The target was the sulfur carrier protein ThiS from Vibrio.

Target sequence: MSTLKITFNGEPISISDEMTLVDLLENKKIELVGIAIAVNQEVQTKTMWSDTRLKAGDDVVVFRAIAGG

Starting nanobody, numbered sequentially along the chain: DVQLQESGGGSVQAGGSLTLSCTASGLDARKYAMGWYRQAPGKERELIATIVTERLAMYKDSVQGRFIITRDNTGDNTKSTVTLQMNRLKPEDTAVYYCNTYRLGTGTDTWGQGTRVTVSS

The two are predicted to dock like this:
């Protein structure tokens, strides 16, 4: 199993090279209601979370969603 | 301990512009989101603009295209200044505007003191 180095909410971490966004959120025990996720400053729609694979050097930010935005 | 210092605000006629400023200190700016909420009398406080990194800004639909949030962190990341440029102001923008910050992930909110903005027709 290979690992990748990414930045998560401003912190360097190592993850499995097979992780998706949803895997990372579950691993971090993050509640999925009311959040938004950006990878490399691009917001990922909720339907993409299980399909988005992370790669070395990715910058992942989890933040509050804006209603109506 | 995170502290916020707000400035700006005031009264303008509809169509005018105002700039609000907020400086956060006592934090690692790279790990905090910054934003602006507003609260009109008798209404709930609503998030209208957030800036998560220096480049990732999001807006509520009612202000999209009229308000611009920008963020400048000091080189040592111990302070972060956010600016809300409010253009083409409407009477419905009248509210108390609150600067907000929270640590990304599960952090607890820190609030500014509130800055009154009045837009007259």
């Amino acid at each position: 199993m290979s690992t990748l180095k990414i930045t998560f909410n401003g912190e360097p971490i190592s993850i499995s090279d097979e992780m998706t966004l949803v895997d990372l959120l579950e691993n971090k025990k993050i509640e999925l209601v009311g959040i938004a996720i950006a990878v490399n400053q691009e917001v990922q729609t909720k339907t993409m979370w299980s399909d988005t694979r992370l790669k070395a050097g990715d910058d992942v930010v989890v933040f509050r969603a804006i209603a109506g935005g | 301990d995170v502290q916020l210092q707000e400035s700006g605000g005031g009264s303008v006629q509809a169509g005018g512009s105002l700039t609000l400023s907020c400086t956060a200190s006592g934090l690692d700016a790279r790990k905090y989101a910054m934003g602006w909420y507003r609260q009109a009398p008798g209404k709930e406080r609503e998030l209208i603009a957030t800036i998560v990194t220096e480049r990732l800004a999001m807006y509520k639909d009612s202000v999209q295209g009229r308000f611009i949030i920008t963020r400048d962190n000091t080189g040592d990341n111990t302070k972060s200044t956010v600016t809300l440029q409010m253009n083409r102001l409407k009477p419905e923008d009248t509210a108390v505007y609150y600067c907000n910050t929270y640590r990304l992930g599960t952090g607890t909110d820190t609030w500014g003191q509130g800055t009154r903005v009045t837009v007259s027709s």

Every structure and outcome here came from a computational prediction, and none was measured at the bench.

## Design 1: R30I, R103S, G105Y

With R30I in CDR1 and R103S and G105Y in CDR3, predicted binding was weaker than for the starting nanobody, which remained the reference. S103 gave up the arginine's salt bridge to target E11. I30 now lay against E11 and Y105 against target K28, where the old residues had only grazed the surface. The pose shifted, costing binder K31 its own salt bridge to E11 and binder Y102 its hydrogen bond to the backbone of target R64. The added packing apparently did not repay these polar losses.

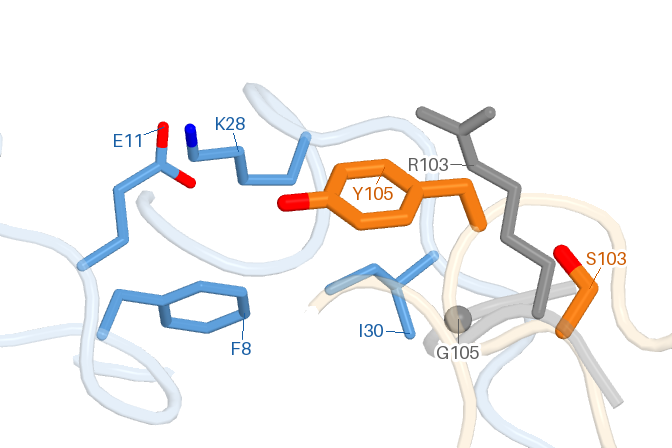
G105Y and R103S near target E11, K28 and I30, with the old binder laid onto the new pose, old side chains in gray, new ones in orange and target residues in blue. The close-ups each come from a single predicted structure, whose polar contacts are dashed; only those that persist from model to model count as bonds in the text.

## Design 2: K31R, Y102L

Pairing K31R in CDR1 with Y102L in CDR3 was predicted to be strongly deleterious. In the reference, K31 formed a salt bridge with target E11, while Y102 rested against target R64 and hydrogen-bonded to its backbone. Arginine preserves the charge, but a leucine side chain cannot hydrogen-bond. The variant could not be placed reliably, so its new contacts were unknown.

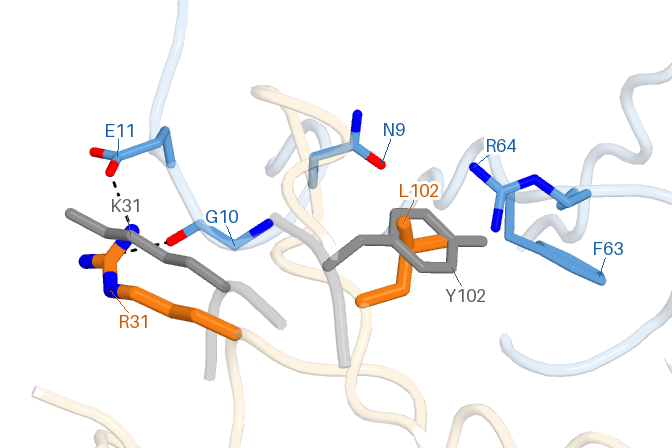
K31R and Y102L with target E11, F63 and R64.

## Design 3: Y102W, D109H

Two CDR3 substitutions, Y102W and D109H, made predicted binding much weaker. Both original residues engaged target R64, D109 through a salt bridge. No dependable pose emerged, but removing the negative charge while enlarging the ring at 102 plausibly spoiled the arginine's site.

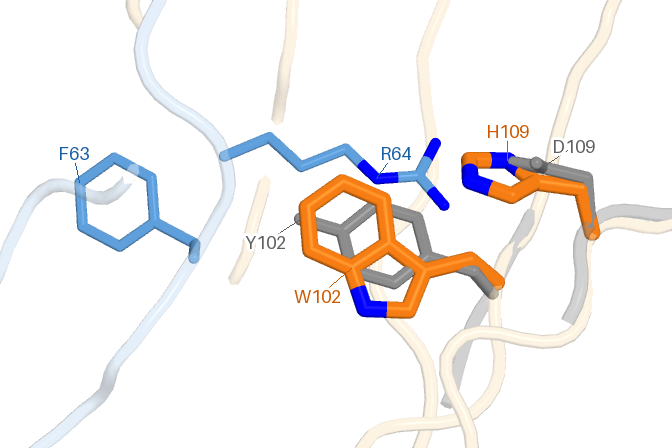
Y102W and D109H beside target F63 and R64, with the variant laid onto the reference pose.

## Design 4: R55T, Y59M, Y102G

R55T and Y59M in CDR2, together with Y102G, were predicted to be deleterious. T55 turned a glancing contact with target Q41 into a hydrogen bond, and M59, like the tyrosine, only brushed target I66. Binder T50 and L56 gained packing with target F63 and A38, respectively. G102, however, made no steady contact, and losing the tyrosine's hold on target R64 may have outweighed those gains.

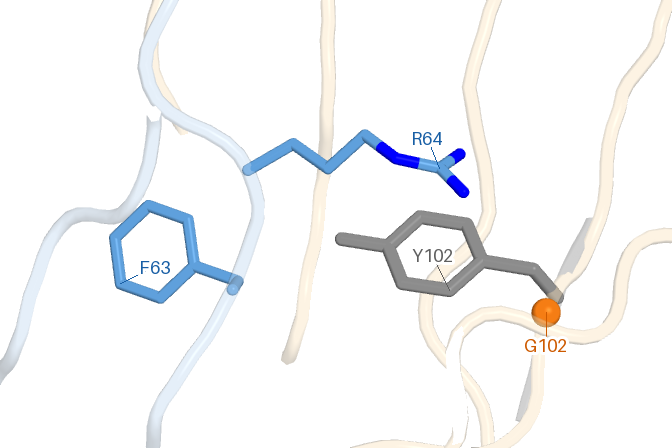
Y102G next to target F63 and R64.

## Design 5: Y102F, L104T

Predicted binding was far weaker with Y102F and L104T in CDR3. Phenylalanine removed the hydroxyl from a residue that had hydrogen-bonded to target R64. Threonine put a shorter, more polar group where leucine had covered target N9 and V61. Either could have mattered, and the modelled complex was too uncertain to tell.

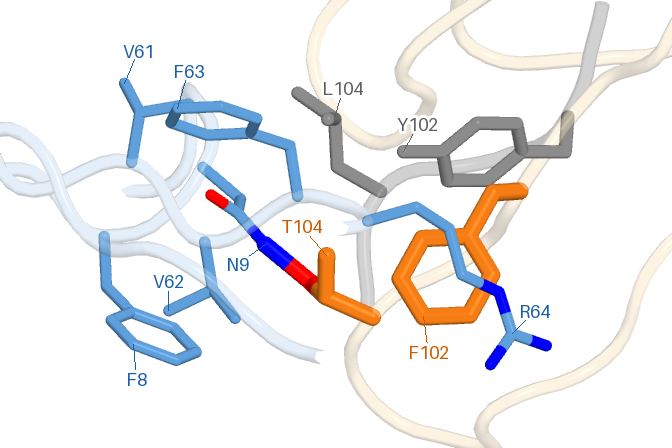
L104T and Y102F with target N9, V61, F63 and R64.

## Design 6: R55K, M58F, Y102G

Combining R55K and M58F in CDR2 with Y102G was predicted to be severely deleterious, and left no trustworthy pose. Design 4 had kept a pose despite G102, so the accompanying substitutions probably mattered. Flexible M58 had lain against target F63, and a rigid ring may have fitted that space poorly.

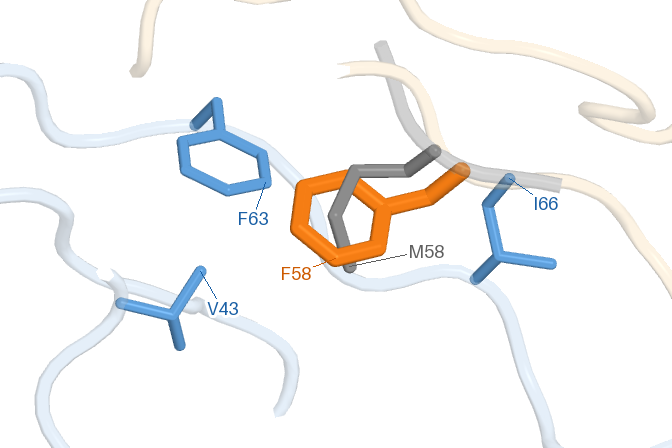
M58F among target V43, F63 and I66.

## Design 7: L56V, Y102F

L56V in CDR2 plus Y102F gave much weaker predicted binding. L56 had leaned on target F63, and Y102 on the neighbouring R64, so the pair altered both sides of that stretch of strand. The shorter valine may have failed to reach F63, though there was no reliable structure to confirm it.

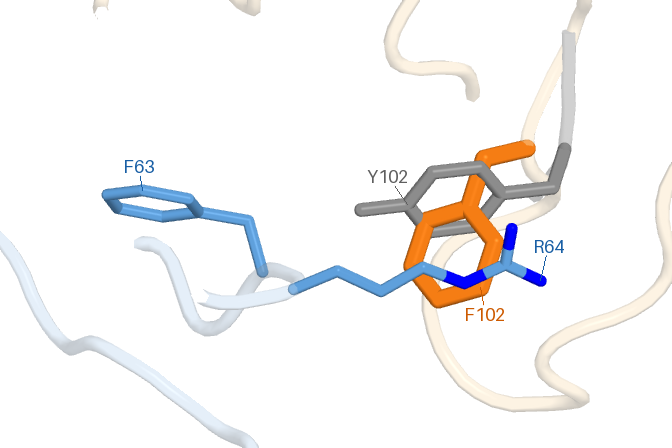
Y102F near target F63 and R64, with the variant superimposed on the reference pose.

## Design 8: R55M, L56N

The adjacent CDR2 substitutions R55M and L56N were predicted to be highly deleterious. R55 had only skimmed target Q41, whereas L56 made a hydrophobic contact with target F63. Polar asparagine is a poor replacement against a phenyl ring and seemed the likelier cause, but the variant's placement was unresolved.

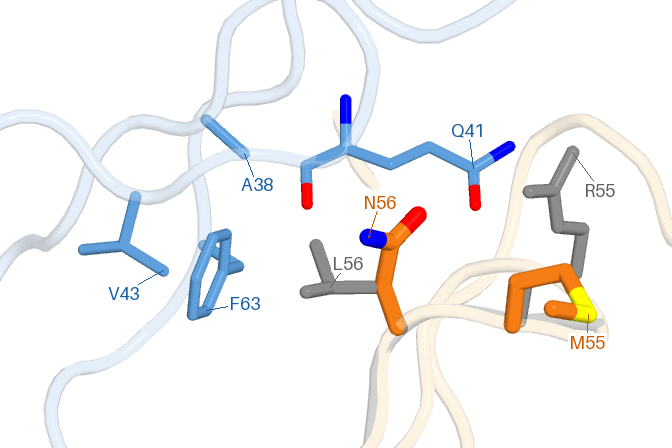
L56N and R55M by target A38, Q41 and F63, with the variant laid onto the reference pose.

## Design 9: R30Y, Y59R, D109I

One substitution in each CDR, R30Y, Y59R and D109I, left predicted binding far weaker. R30 and Y59 had made only marginal contacts, while D109 had paired with target R64. Isoleucine cannot form that salt bridge. As in design 3, removal of the aspartate coincided with the loss of a credible pose, although neither design tested it alone.

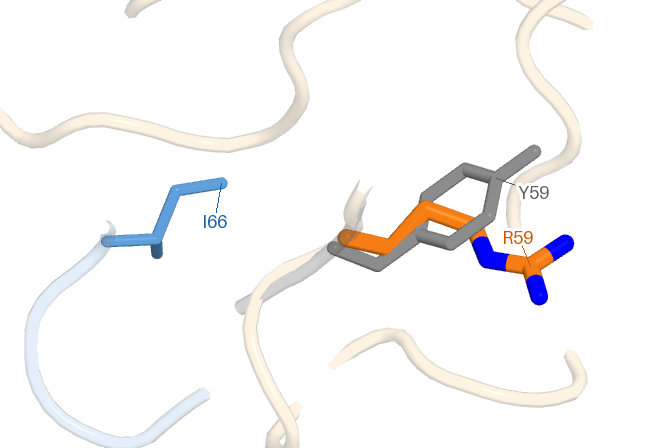
Y59R near target I66, with the variant overlaid on the reference pose.

## Design 10: V52L, R55F, Y102A

V52L and R55F in CDR2, made with Y102A, were predicted to be strongly deleterious. V52 had sat against target V61 and F63, where a longer leucine might crowd the strand. Phenylalanine brought a nonpolar ring to the position near target Q41, and alanine removed most of the side chain that had met target R64. Without a settled pose, these explanations stayed tentative.

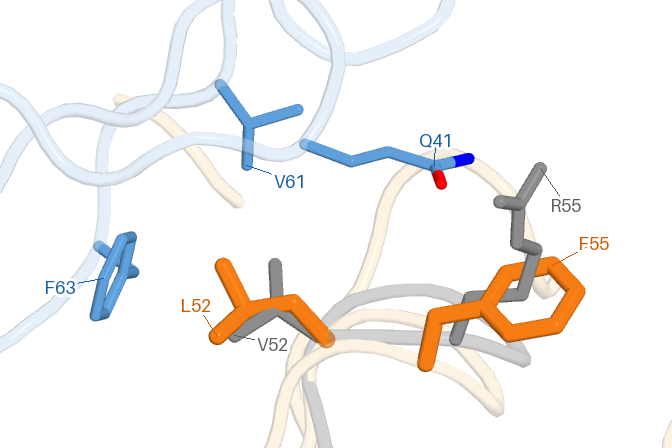
V52L and R55F with target Q41, V61 and F63.

## Design 11: Y102M, R103K

Predicted binding was weaker after Y102M and R103K in CDR3. M102 lay along target F63 and R64 but lacked the tyrosine's hydrogen bond to the R64 backbone. K103 kept the positive charge yet lost the salt bridge to target E11, perhaps because lysine has less reach than arginine. Two polar contacts had been traded for a little packing.

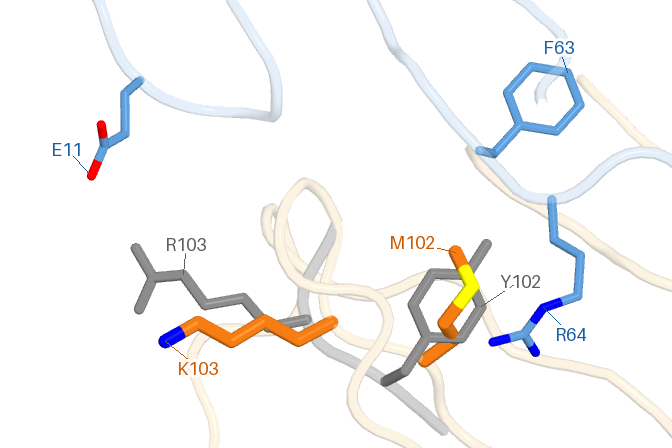
Y102M and R103K beside target E11, F63 and R64.

## Design 12: Y59V, Y102H, G105Y

Y59V in CDR2 with Y102H and G105Y in CDR3 led to much weaker predicted binding. Of the original residues, only Y102 had a substantial contact, with target R64. G105 had just reached target N9 and V62, and a tyrosine there may have been hard to accommodate, as the shift in design 1 also suggested. The new complex was too poorly defined to check.

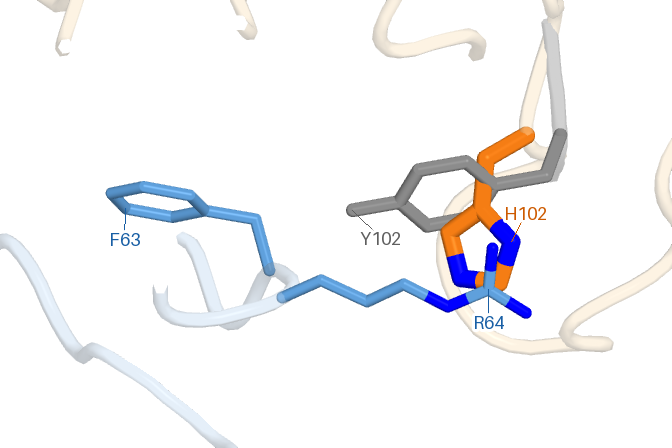
Y102H alongside target F63 and R64.

## Design 13: R55H, M58I, Y102E

R55H and M58I in CDR2, together with Y102E, were predicted to be beneficial, and all three passed into the new reference. H55 settled against target Q41, which the arginine had hardly touched. I58 kept the contact with target F63 and added I66, its branched hydrocarbon spanning two hydrophobic residues. E102 lay against target F63 and R64 and retained the hydrogen bond to the R64 backbone, without forming a salt bridge. Binder G105 also gained a backbone-to-backbone hydrogen bond with target V62. Unlike design 11, this one added packing while keeping its polar contacts, though no single substitution could be credited.

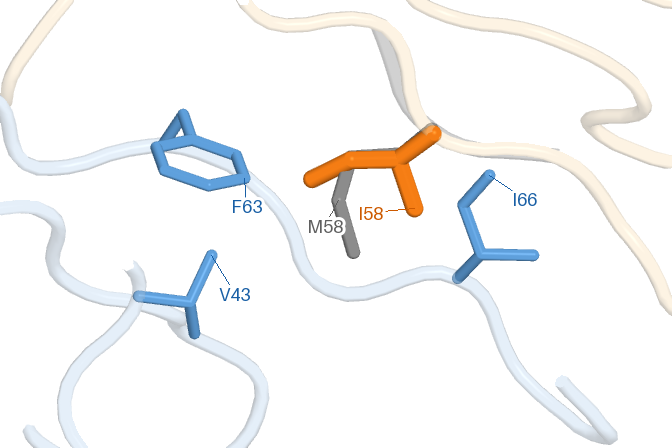
M58I with target V43, F63 and I66.

## Design 14: H55Y, I58Y

Against the new reference, H55Y and I58Y in CDR2 made predicted binding far weaker. Larger rings replaced the histidine on target Q41 and the isoleucine across target F63 and I66, and no convincing pose was found. Together with design 6, this hinted that binder position 58 had little room for an aromatic side chain.

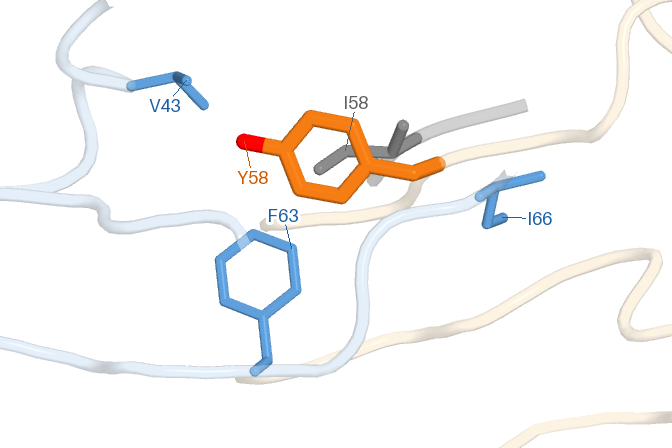
I58Y near target V43, F63 and I66.

## Design 15: L104T, G105T, G107Y

The CDR3 substitutions L104T, G105T and G107Y were predicted to be severely deleterious. Residue 104 moved from target N9 and V61 to V62 and F63. T105 touched target I30 but lost the backbone hydrogen bond with V62, and Y107 lost the glycine's backbone bond to target R64. Binder E102 gained a salt bridge to R64, while binder L56 came off F63. The glycines may have allowed a loop shape that bulkier residues could not adopt.

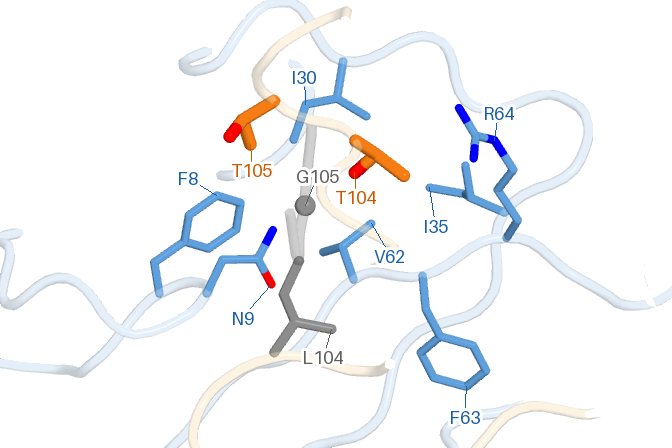
L104T and G105T with target N9, I30, V62 and F63, the old binder laid onto the new pose.

## Design 16: V52P, E102Q

With V52P in CDR2 and E102Q in CDR3, predicted binding was stronger, and this design became the reference. P52 stayed on target F63 but left V61, which binder T53 picked up, and binder T50 gained contact with F63. Q102 still lay against target R64 but lost F63 and the hydrogen bond to the R64 backbone. Binder G107 also lost its bond to R64. These mixed changes did not clearly explain the gain, though proline may have stiffened CDR2 in a useful shape.

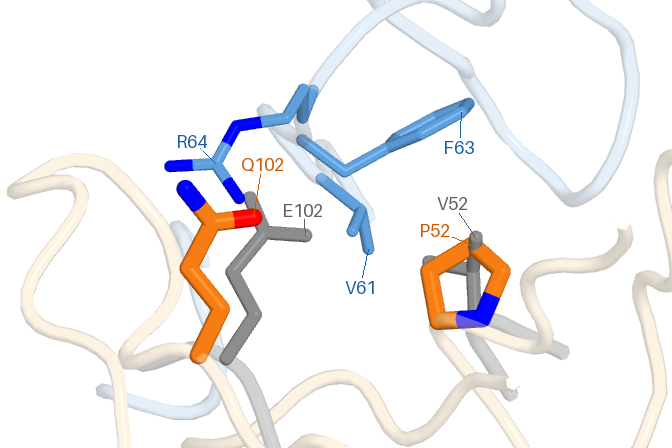
V52P and E102Q beside target V61, F63 and R64.

## Design 17: L56Y, I58L

L56Y and I58L in CDR2 were predicted to be highly deleterious. Y56 kept target F63 and also reached A38 and Q41, while L58 held F63 but exchanged target I66 for V43. Binder T53 lost a hydrogen bond that it made to Q41 in the reference. The tyrosine may have displaced that bond, and the differently branched leucine seemed less suited to spanning F63 and I66.

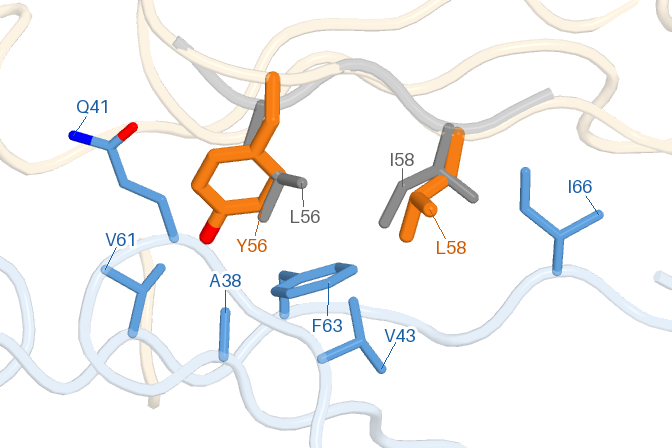
L56Y and I58L among target A38, Q41, V43, F63 and I66.

## Design 18: T53A, Y59S

Predicted binding became much weaker with T53A and Y59S in CDR2. Alanine lost the threonine's hydrogen bond to target Q41 and scarcely reached V61, whereas residue 59 remained on the fringe of target I66. Binder H55 also left Q41. New contacts from binder L56 to Q41 and from the binder G107 backbone to target R64 did not compensate. The contacts pointed to T53A, although an indirect effect of Y59S could not be excluded.

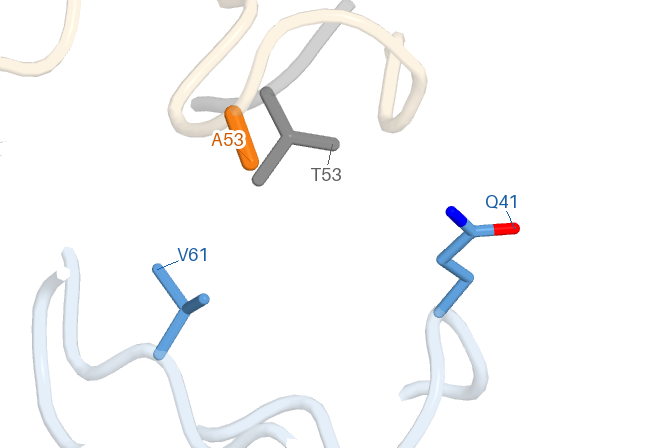
T53A with target Q41 and V61.

## Design 19: T53A, L56G, L104D

T53A and L56G in CDR2, combined with L104D in CDR3, were predicted to be strongly deleterious. The first two cut back side chains that had covered target Q41, V61 and F63. The third put a charge where leucine had met target N9 and V61, and burying a carboxylate beside a valine is usually costly. No pose was reliable enough to separate these effects.

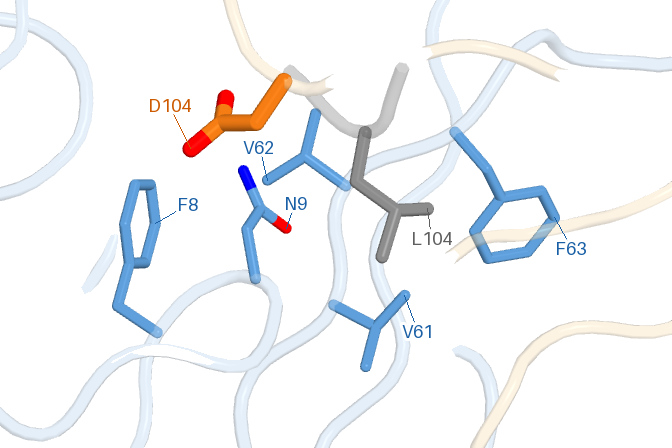
L104D near target N9, V61 and F63, with the variant laid onto the reference pose.

## The final design

Design 16 was the best overall, differing from the start by V52P, R55H, M58I and Y102Q. Its predicted binding was much stronger than that of the starting nanobody, and its interface was modelled with moderate confidence.

Final sequence: DVQLQESGGGSVQAGGSLTLSCTASGLDARKYAMGWYRQAPGKERELIATIPTEHLAIYKDSVQGRFIITRDNTGDNTKSTVTLQMNRLKPEDTAVYYCNTQRLGTGTDTWGQGTRVTVSS

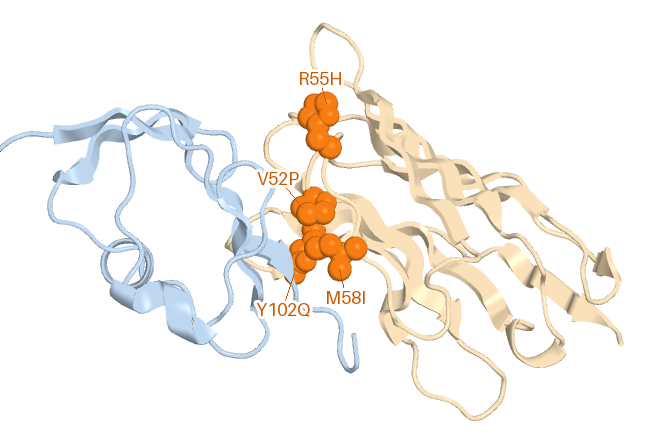
The whole final complex, with the target in pale blue, the binder in pale orange and the side chains that differ from the start as orange spheres.

## What ThiS wants from a binder

The predictions favored compact, largely hydrophobic cover for target V61, F63 and I66. Binder T50, P52, L56 and I58 surrounded F63, binder L47, T50, I58 and K60 met I66, and binder L104 covered target N9 and V61.

They also favored polar contacts around that patch. Target R64 took a salt bridge from binder D109 and a hydrogen bond from framework Y37, with glutamine or glutamate at binder position 102 alongside it in the improved designs. Target Q41 was held by the hydroxyl-bearing T53 and the small H55 ring of the binder. Binder G105 and K60 hydrogen-bonded to the target backbone at V62 and A67, respectively.

Because substitutions always came in groups, the cautions are inferences. The predictions disfavored designs with an aromatic at binder position 58, a replacement for L56 or L104, bulk at G105 or G107, or the loss of T53 or D109. Extra packing often failed to make up for a broken hydrogen bond or salt bridge.